Mutations in a minibinder against UreE

The target is the urease accessory protein UreE from Metabacillus fastidiosus.

Target sequence: MIIEKIVTNLEQMDQAEIEKRHIEKVYLESSDLVKRIQRVKTDHGKEVGIRLKDPRDLIAGDVLYMDDKNMIVIDVLSDDLIIITPRSLNEMGVIAHQLGNRHLPAQFENDEMLVQYDYLVEELLEELHIPYKREERKVKQAFRHIGHSHG

Starting binder sequence: QNSFVFAQYVKGEKGIAFAVLKNDNTKIFFFEKKGKVKLIKVEAKGKTFEEILKEADKRAEEILKQ

Computed backbone of the complex, before any changes:
């Protein structure tokens, strides 16, 4: 089966429409969400070719296939994250500047700054006395690096 | 390209900073409330900078009233 277009996302669906269907999952690492062309397997062993024509990343909850009884959905595996909760704009500015200098991508959700675990980032936050926690969490979208295209 | 651009703008007592993500029509504004940094995401596509700031200010004011 070849998928050229994302049907919808679970967040855009009525809960009743979701619950009436069997869900077959494709588990992806967050780093694989940027791959618009890839061969994957569902949790039932079905082989699926993804070849998106639209220039967008996959995101968690994307529906690859849907009929009246079944759907195939992207589920993202957890990342080991540092969750940063600065107390002031000065703290936000300092940590954002330091992470930017290291070319480390971040996401921002629910008043939190999310980065992938890195012991040097943890040491930096300890030195700066900026509040954070370490937590495994499913992200909705990939972390993207500046200059990711490595020839 | 994916980039993180930090700029700090201080307006009165609020203070505003934002980050710009590559190929993203979303601007992220930060402001401080009670020792916490709050985040405001504003859709920027098709809007002037003035419109974006007005929306961010409105939402910041709503958060401050909580």
């Amino acid at each position: 089966m070849i998928i050229e277009k994302i049907v919808t996302n679970l967040e855009q669906m009525d809960q009743a429409e979701i619950e009436k269907r069997h869900i077959e999952k494709v588990y992806l690492e967050s780093s694989d969400l940027v791959k618009r062309i890839q061969r994957v397997k569902t949790d039932h062993g079905k082989e699926v070719g993804i070849r998106l024509k639209d220039p967008r990343d996959l995101i968690a909850g994307d529906v690859l296939y849907m009929d009246d009884k079944n759907m195939i959905v992207i589920d993202v595996l957890s990342d080991d994250l540092i969750i940063i909760t600065p107390r002031s704009l000065n703290e936000m500015g300092v940590i954002a500047h330091q992470l930017g200098n290291r070319h480390l991508p971040a996401q921002f959700e629910n008043d939190e700054m999310l980065v992938q675990y890195d012991y040097l980032v943890e040491e930096l936050l300890e030195e700066l006395h900026i509040p954070y926690k370490r937590e495994e969490r499913k992200v909705k979208q990939a972390f993207r690096h500046i200059g990711h295209s490595h020839g | 390209q994916n980039s993180f651009v930090f700029a700090q703008y201080v307006k009165g007592e609020k203070g505003i900073a934002f980050a710009v993500l590559k190929n993203d029509n979303t601007k992220i504004f930060f402001f401080e409330k009670k020792g916490k940094v709050k985040l405001i995401k504003v859709e920027a596509k098709g809007k002037t900078f003035e419109e974006i700031l007005k929306e961010a200010d409105k939402r910041a004011e709503e958060i401050l009233k909580q």

All structures and binding changes here come from a prediction model's view of each variant's interface, not from measurement.

The first variant, A19V in the binder's second strand, is predicted to be neutral. Neither alanine nor valine holds a contact with the target, although binder L21 gains one with target F108. The starting sequence remains the working design.

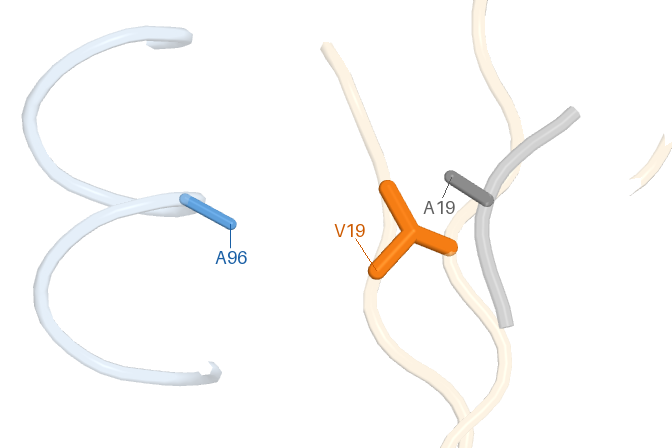
A19V near target A96, with the old side chain in gray, the new one in orange and the target in blue. The close-ups each come from a single predicted structure, whose polar contacts are dashed; the text counts only contacts that most of the models share.

E32K, in the third strand, is predicted to be deleterious and is dropped. The glutamate lies against target S88 and hydrogen bonds to the backbone of L89, whereas the lysine cannot be placed reliably. L89 begins a helix, where exposed backbone amides probably suit a hydrogen bond acceptor better than a positive charge.

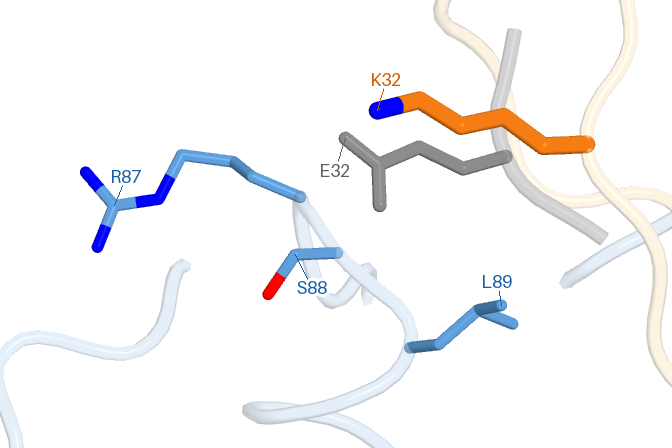
E32K beside target R87, S88 and L89.

I28M, also in the third strand, is predicted to be tolerated. Both hydrophobic side chains rest on target F108, and an added contact between binder V37 and target M92 brings no clear benefit. Isoleucine stays.

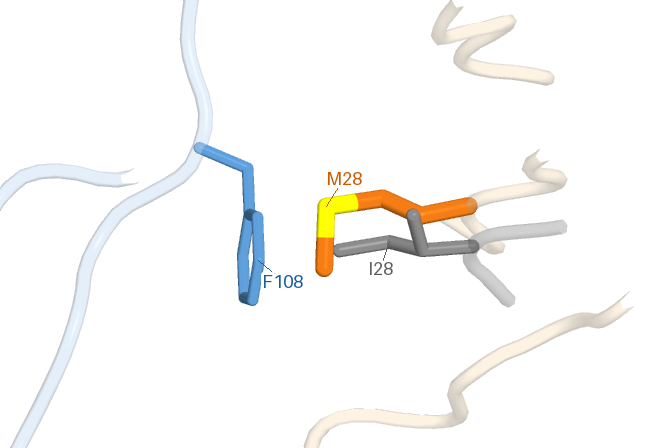
I28M beside target F108.

With A17E, in the second strand, the modelled interface improves greatly, and this becomes the working design. Alanine has no lasting target contact, and glutamate only grazes target L89. Elsewhere, binder L21 now meets target F108 and binder E32 settles against L89. These modest changes do not explain so large a gain.

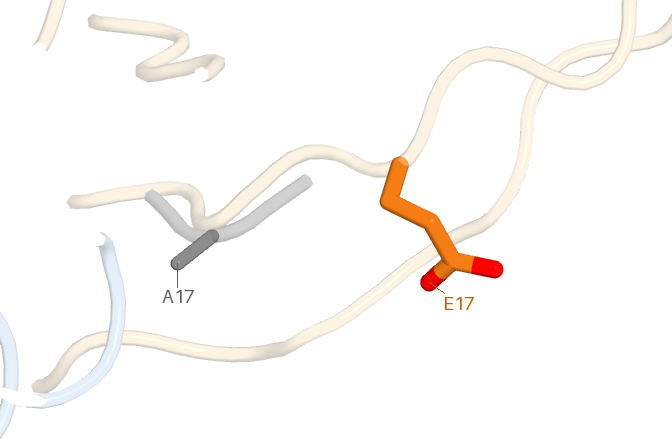
A17E, with the old binder laid onto the new pose and no target residue close enough to draw.

The pair E32V and K38E, in the third and fourth strands, comes out far behind in the prediction and is discarded. Neither new residue has a dependable position. Valine cannot make the side-chain hydrogen bond to target L89, and K38E replaces a salt bridge to target D111 with a like charge. Either could account for the loss.

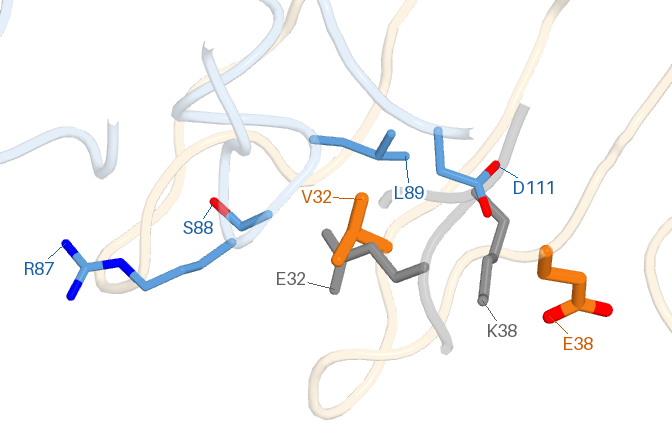
E32V and K38E laid onto the earlier design's pose, with target R87, S88, L89 and D111.

Y9Q, in the first strand, is predicted to be neutral and is not kept. The tyrosine only brushes target L89, N90 and G93, so there is apparently little to lose when glutamine fails to reach them.

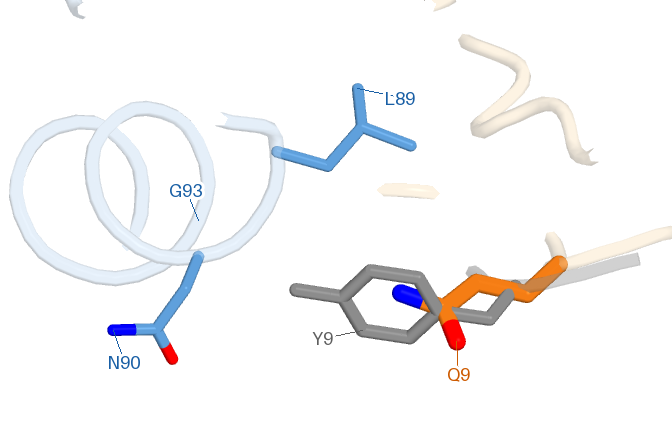
Y9Q near target L89, N90 and G93.

A19V, now in the presence of E17, comes out level with the working design. Valine rests against target L89, which alanine only skims, and binder L21 reaches target A96. The extra contact gives no clear advantage, so alanine remains.

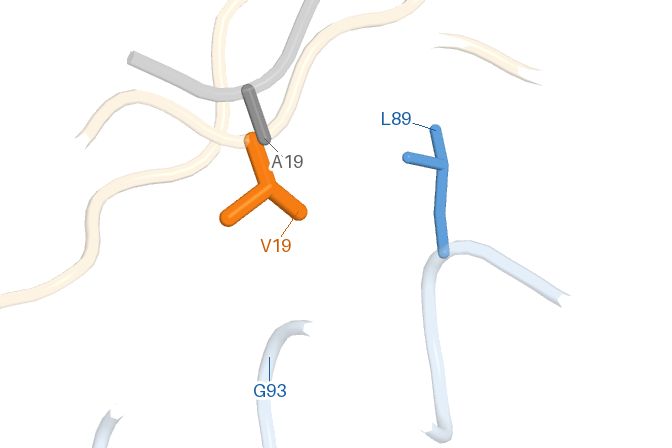
A19V beside target L89 and G93.

Together, K14N in a loop and V37L in the fourth strand are predicted to be beneficial, and both are carried forward. Position 14 has no steady contact before or after. Leucine keeps valine's contacts with target P86 and S88 and extends to R87 and M92. Binder Y9 and L21 also gain contacts with the target helix, while E32 loses target S88. Leucine's longer hydrophobic reach is the likelier cause, though neither mutation is tested alone.

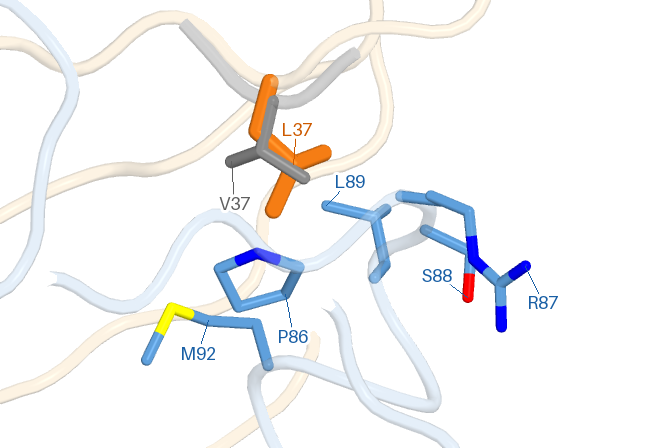
V37L among target P86, R87, S88, L89 and M92.

E17Q with A19G, both in the second strand, is predicted to be tolerated but is not adopted. Glutamine comes to lie against target L89, while glycine gives up most of the contact that alanine now has there. Binder F30 also trades target F108 for L89. The changes may offset one another, and a negative charge at position 17 seems dispensable.

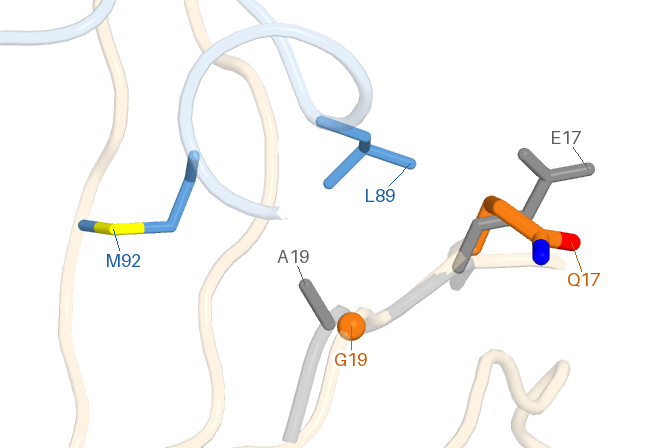
E17Q and A19G near target L89 and M92.

With K38M, in the fourth strand, the modelled interface deteriorates, so lysine is retained. Methionine is similar in shape but uncharged, and it hardly reaches target D111, lysine's salt bridge partner. The bridge from binder K41 to target E109 disappears too. New contacts near the binder's N-terminus apparently cannot make up for the lost charge pairs.

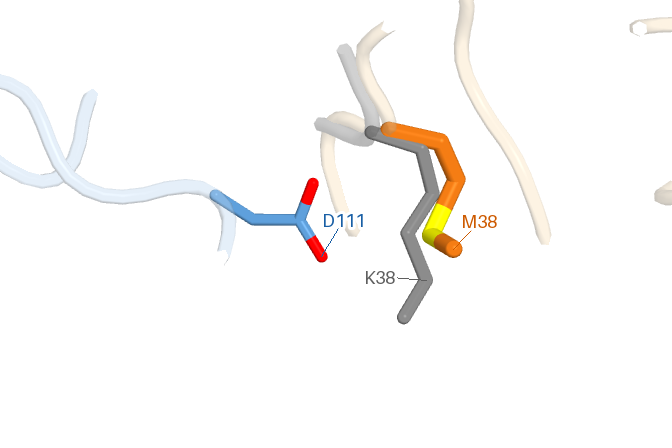
K38M beside target D111.

Combining A19V and N23Q in the second strand is predicted to be advantageous, and both join the working design. Valine spreads the contact from target L89 to M92 and G93. Glutamine, one carbon longer than the unengaged asparagine, hydrogen bonds to the backbone of target A106 and lies against F108. Since A19V alone is neutral in earlier backgrounds, N23Q may matter more, but this variant does not separate them.

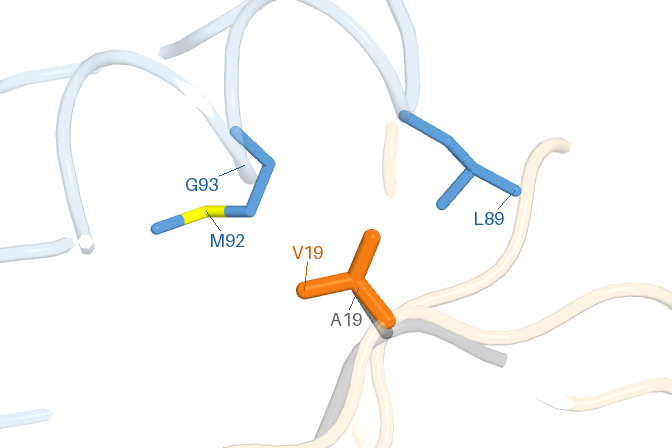
A19V beside target L89, M92 and G93.

N2S in the N-terminal loop and E32Q in the third strand are jointly predicted to be neutral, leaving the working design unchanged. Serine keeps the backbone pairing with target A106 but loses P105, F143 and R144, while binder Q1 forms possibly compensating backbone bonds with target A142 and R144. Glutamine 32 bonds to the backbone of target R87 instead of L89, suggesting that an uncharged polar group can serve here.

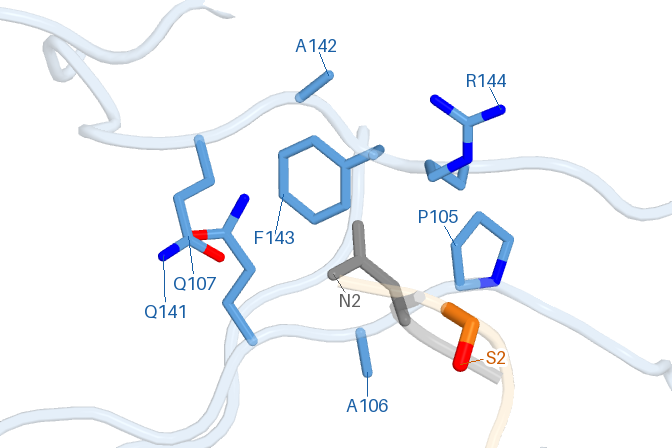
N2S with target P105 to Q107 and Q141 to R144.

K41Y, in the fourth strand, is predicted to be severely damaging and is set aside. Tyrosine preserves the hydrogen bond to the backbone of target F108, but loses lysine's packing there and its salt bridge to E109. Binder F4 also comes away from target G100 and F108. The positive charge probably matters, and a rigid ring may fit this edge poorly.

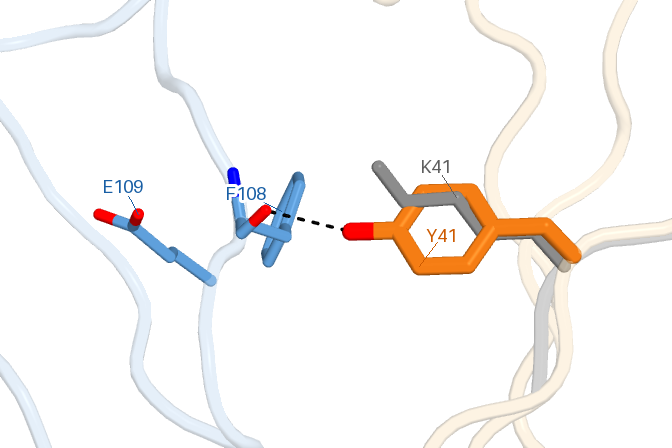
K41Y beside target F108 and E109.

Under V19K and K38L, in the second and fourth strands, the modelled interface deteriorates sharply, and neither is kept. Lysine 19 still touches target L89 and G93 but loses M92, and it brings a charge to a nonpolar patch. Leucine 38 touches target D111 but cannot form the salt bridge. Both mutations plausibly contribute.

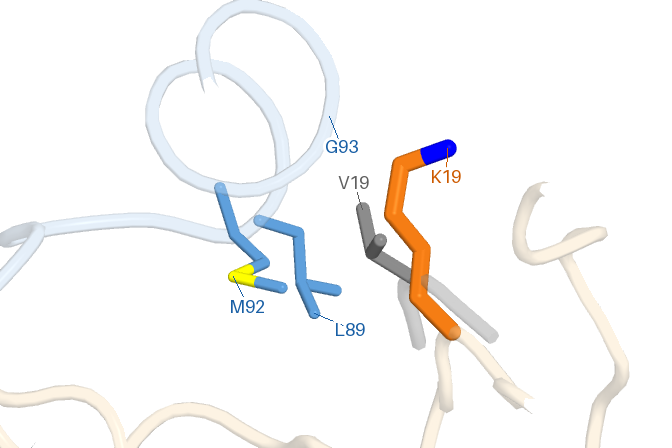
V19K beside target L89, M92 and G93.

S3I in the N-terminal loop, paired with L39F in the fourth strand, is predicted to be strongly deleterious and is rejected. Position 3 shifts from target I146 to P105. Phenylalanine adds target E109 to leucine's contacts with F108 and D111, but the hydrogen bond from the binder backbone to D111 is gone. The larger ring may displace the strand, though a cost from S3I cannot be excluded.

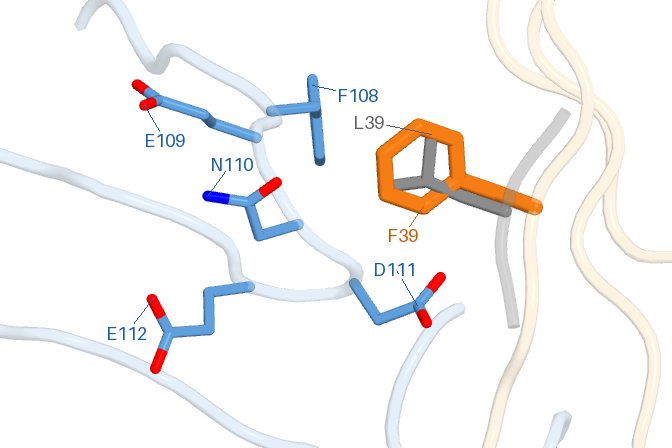
L39F alongside target F108 to E112.

K36E, in the fourth strand, is predicted to be neutral and is not taken up. Lysine only grazes target R87, and glutamate forms no lasting contact despite being opposite in charge to that arginine.

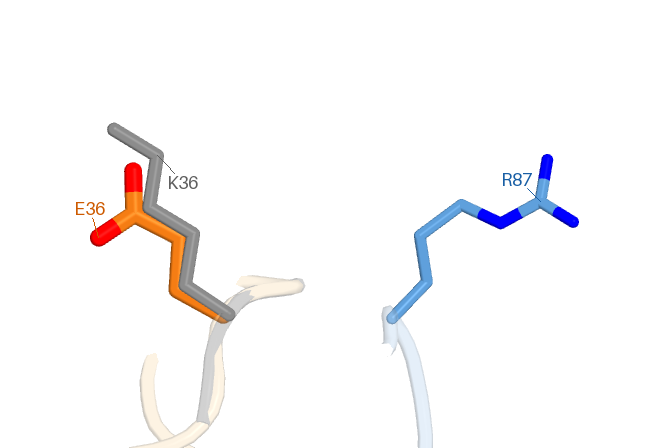
K36E near target R87.

The best design overall carries K14N, A17E, A19V, N23Q and V37L. It comes out far ahead of the start in the prediction, with a confidently modelled interface.

Final binder sequence: QNSFVFAQYVKGENGIEFVVLKQDNTKIFFFEKKGKLKLIKVEAKGKTFEEILKEADKRAEEILKQ

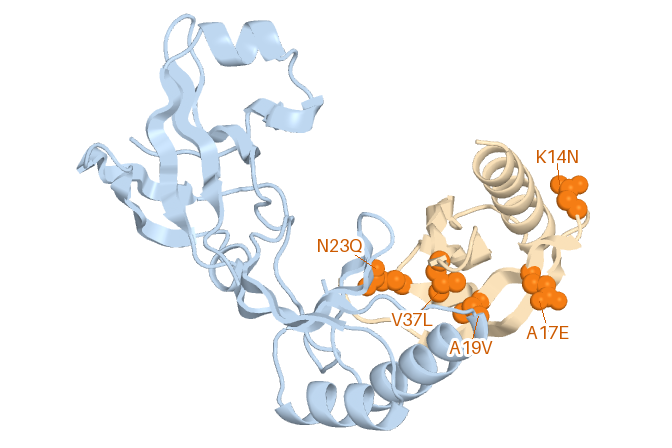
The whole final complex, with the target in pale blue, the binder in pale orange and the side chains that differ from the start as orange spheres.

The predictions favor a binder whose sheet lays a hydrophobic face over target F108 and the helix bearing L89, M92, G93 and A96. Binder F4, F6, V19, L21, I28, F30 and L39 supply that face, and L37 extends it to the target loop from P86 to S88. Leucine at 37, valine at 19 and glutamine at 23 are each favored as part of a pair of mutations. Glutamate at 17 gives a large predicted gain for unclear reasons, and glutamine is tolerated there alongside A19G.

Around this core, the predictions favor polar anchors: lysines at binder positions 38 and 41 for target D111 and E109, glutamate or possibly glutamine at 32 for the backbone near the start of the helix, and hydrogen bonds from Q23 and the N-terminal loop to the target's loop backbones. They argue against removing either lysine or placing lysine at 32. With less certainty, because the evidence comes from paired mutations, they also disfavor valine at 32, lysine at 19, isoleucine at 3 and phenylalanine at 39.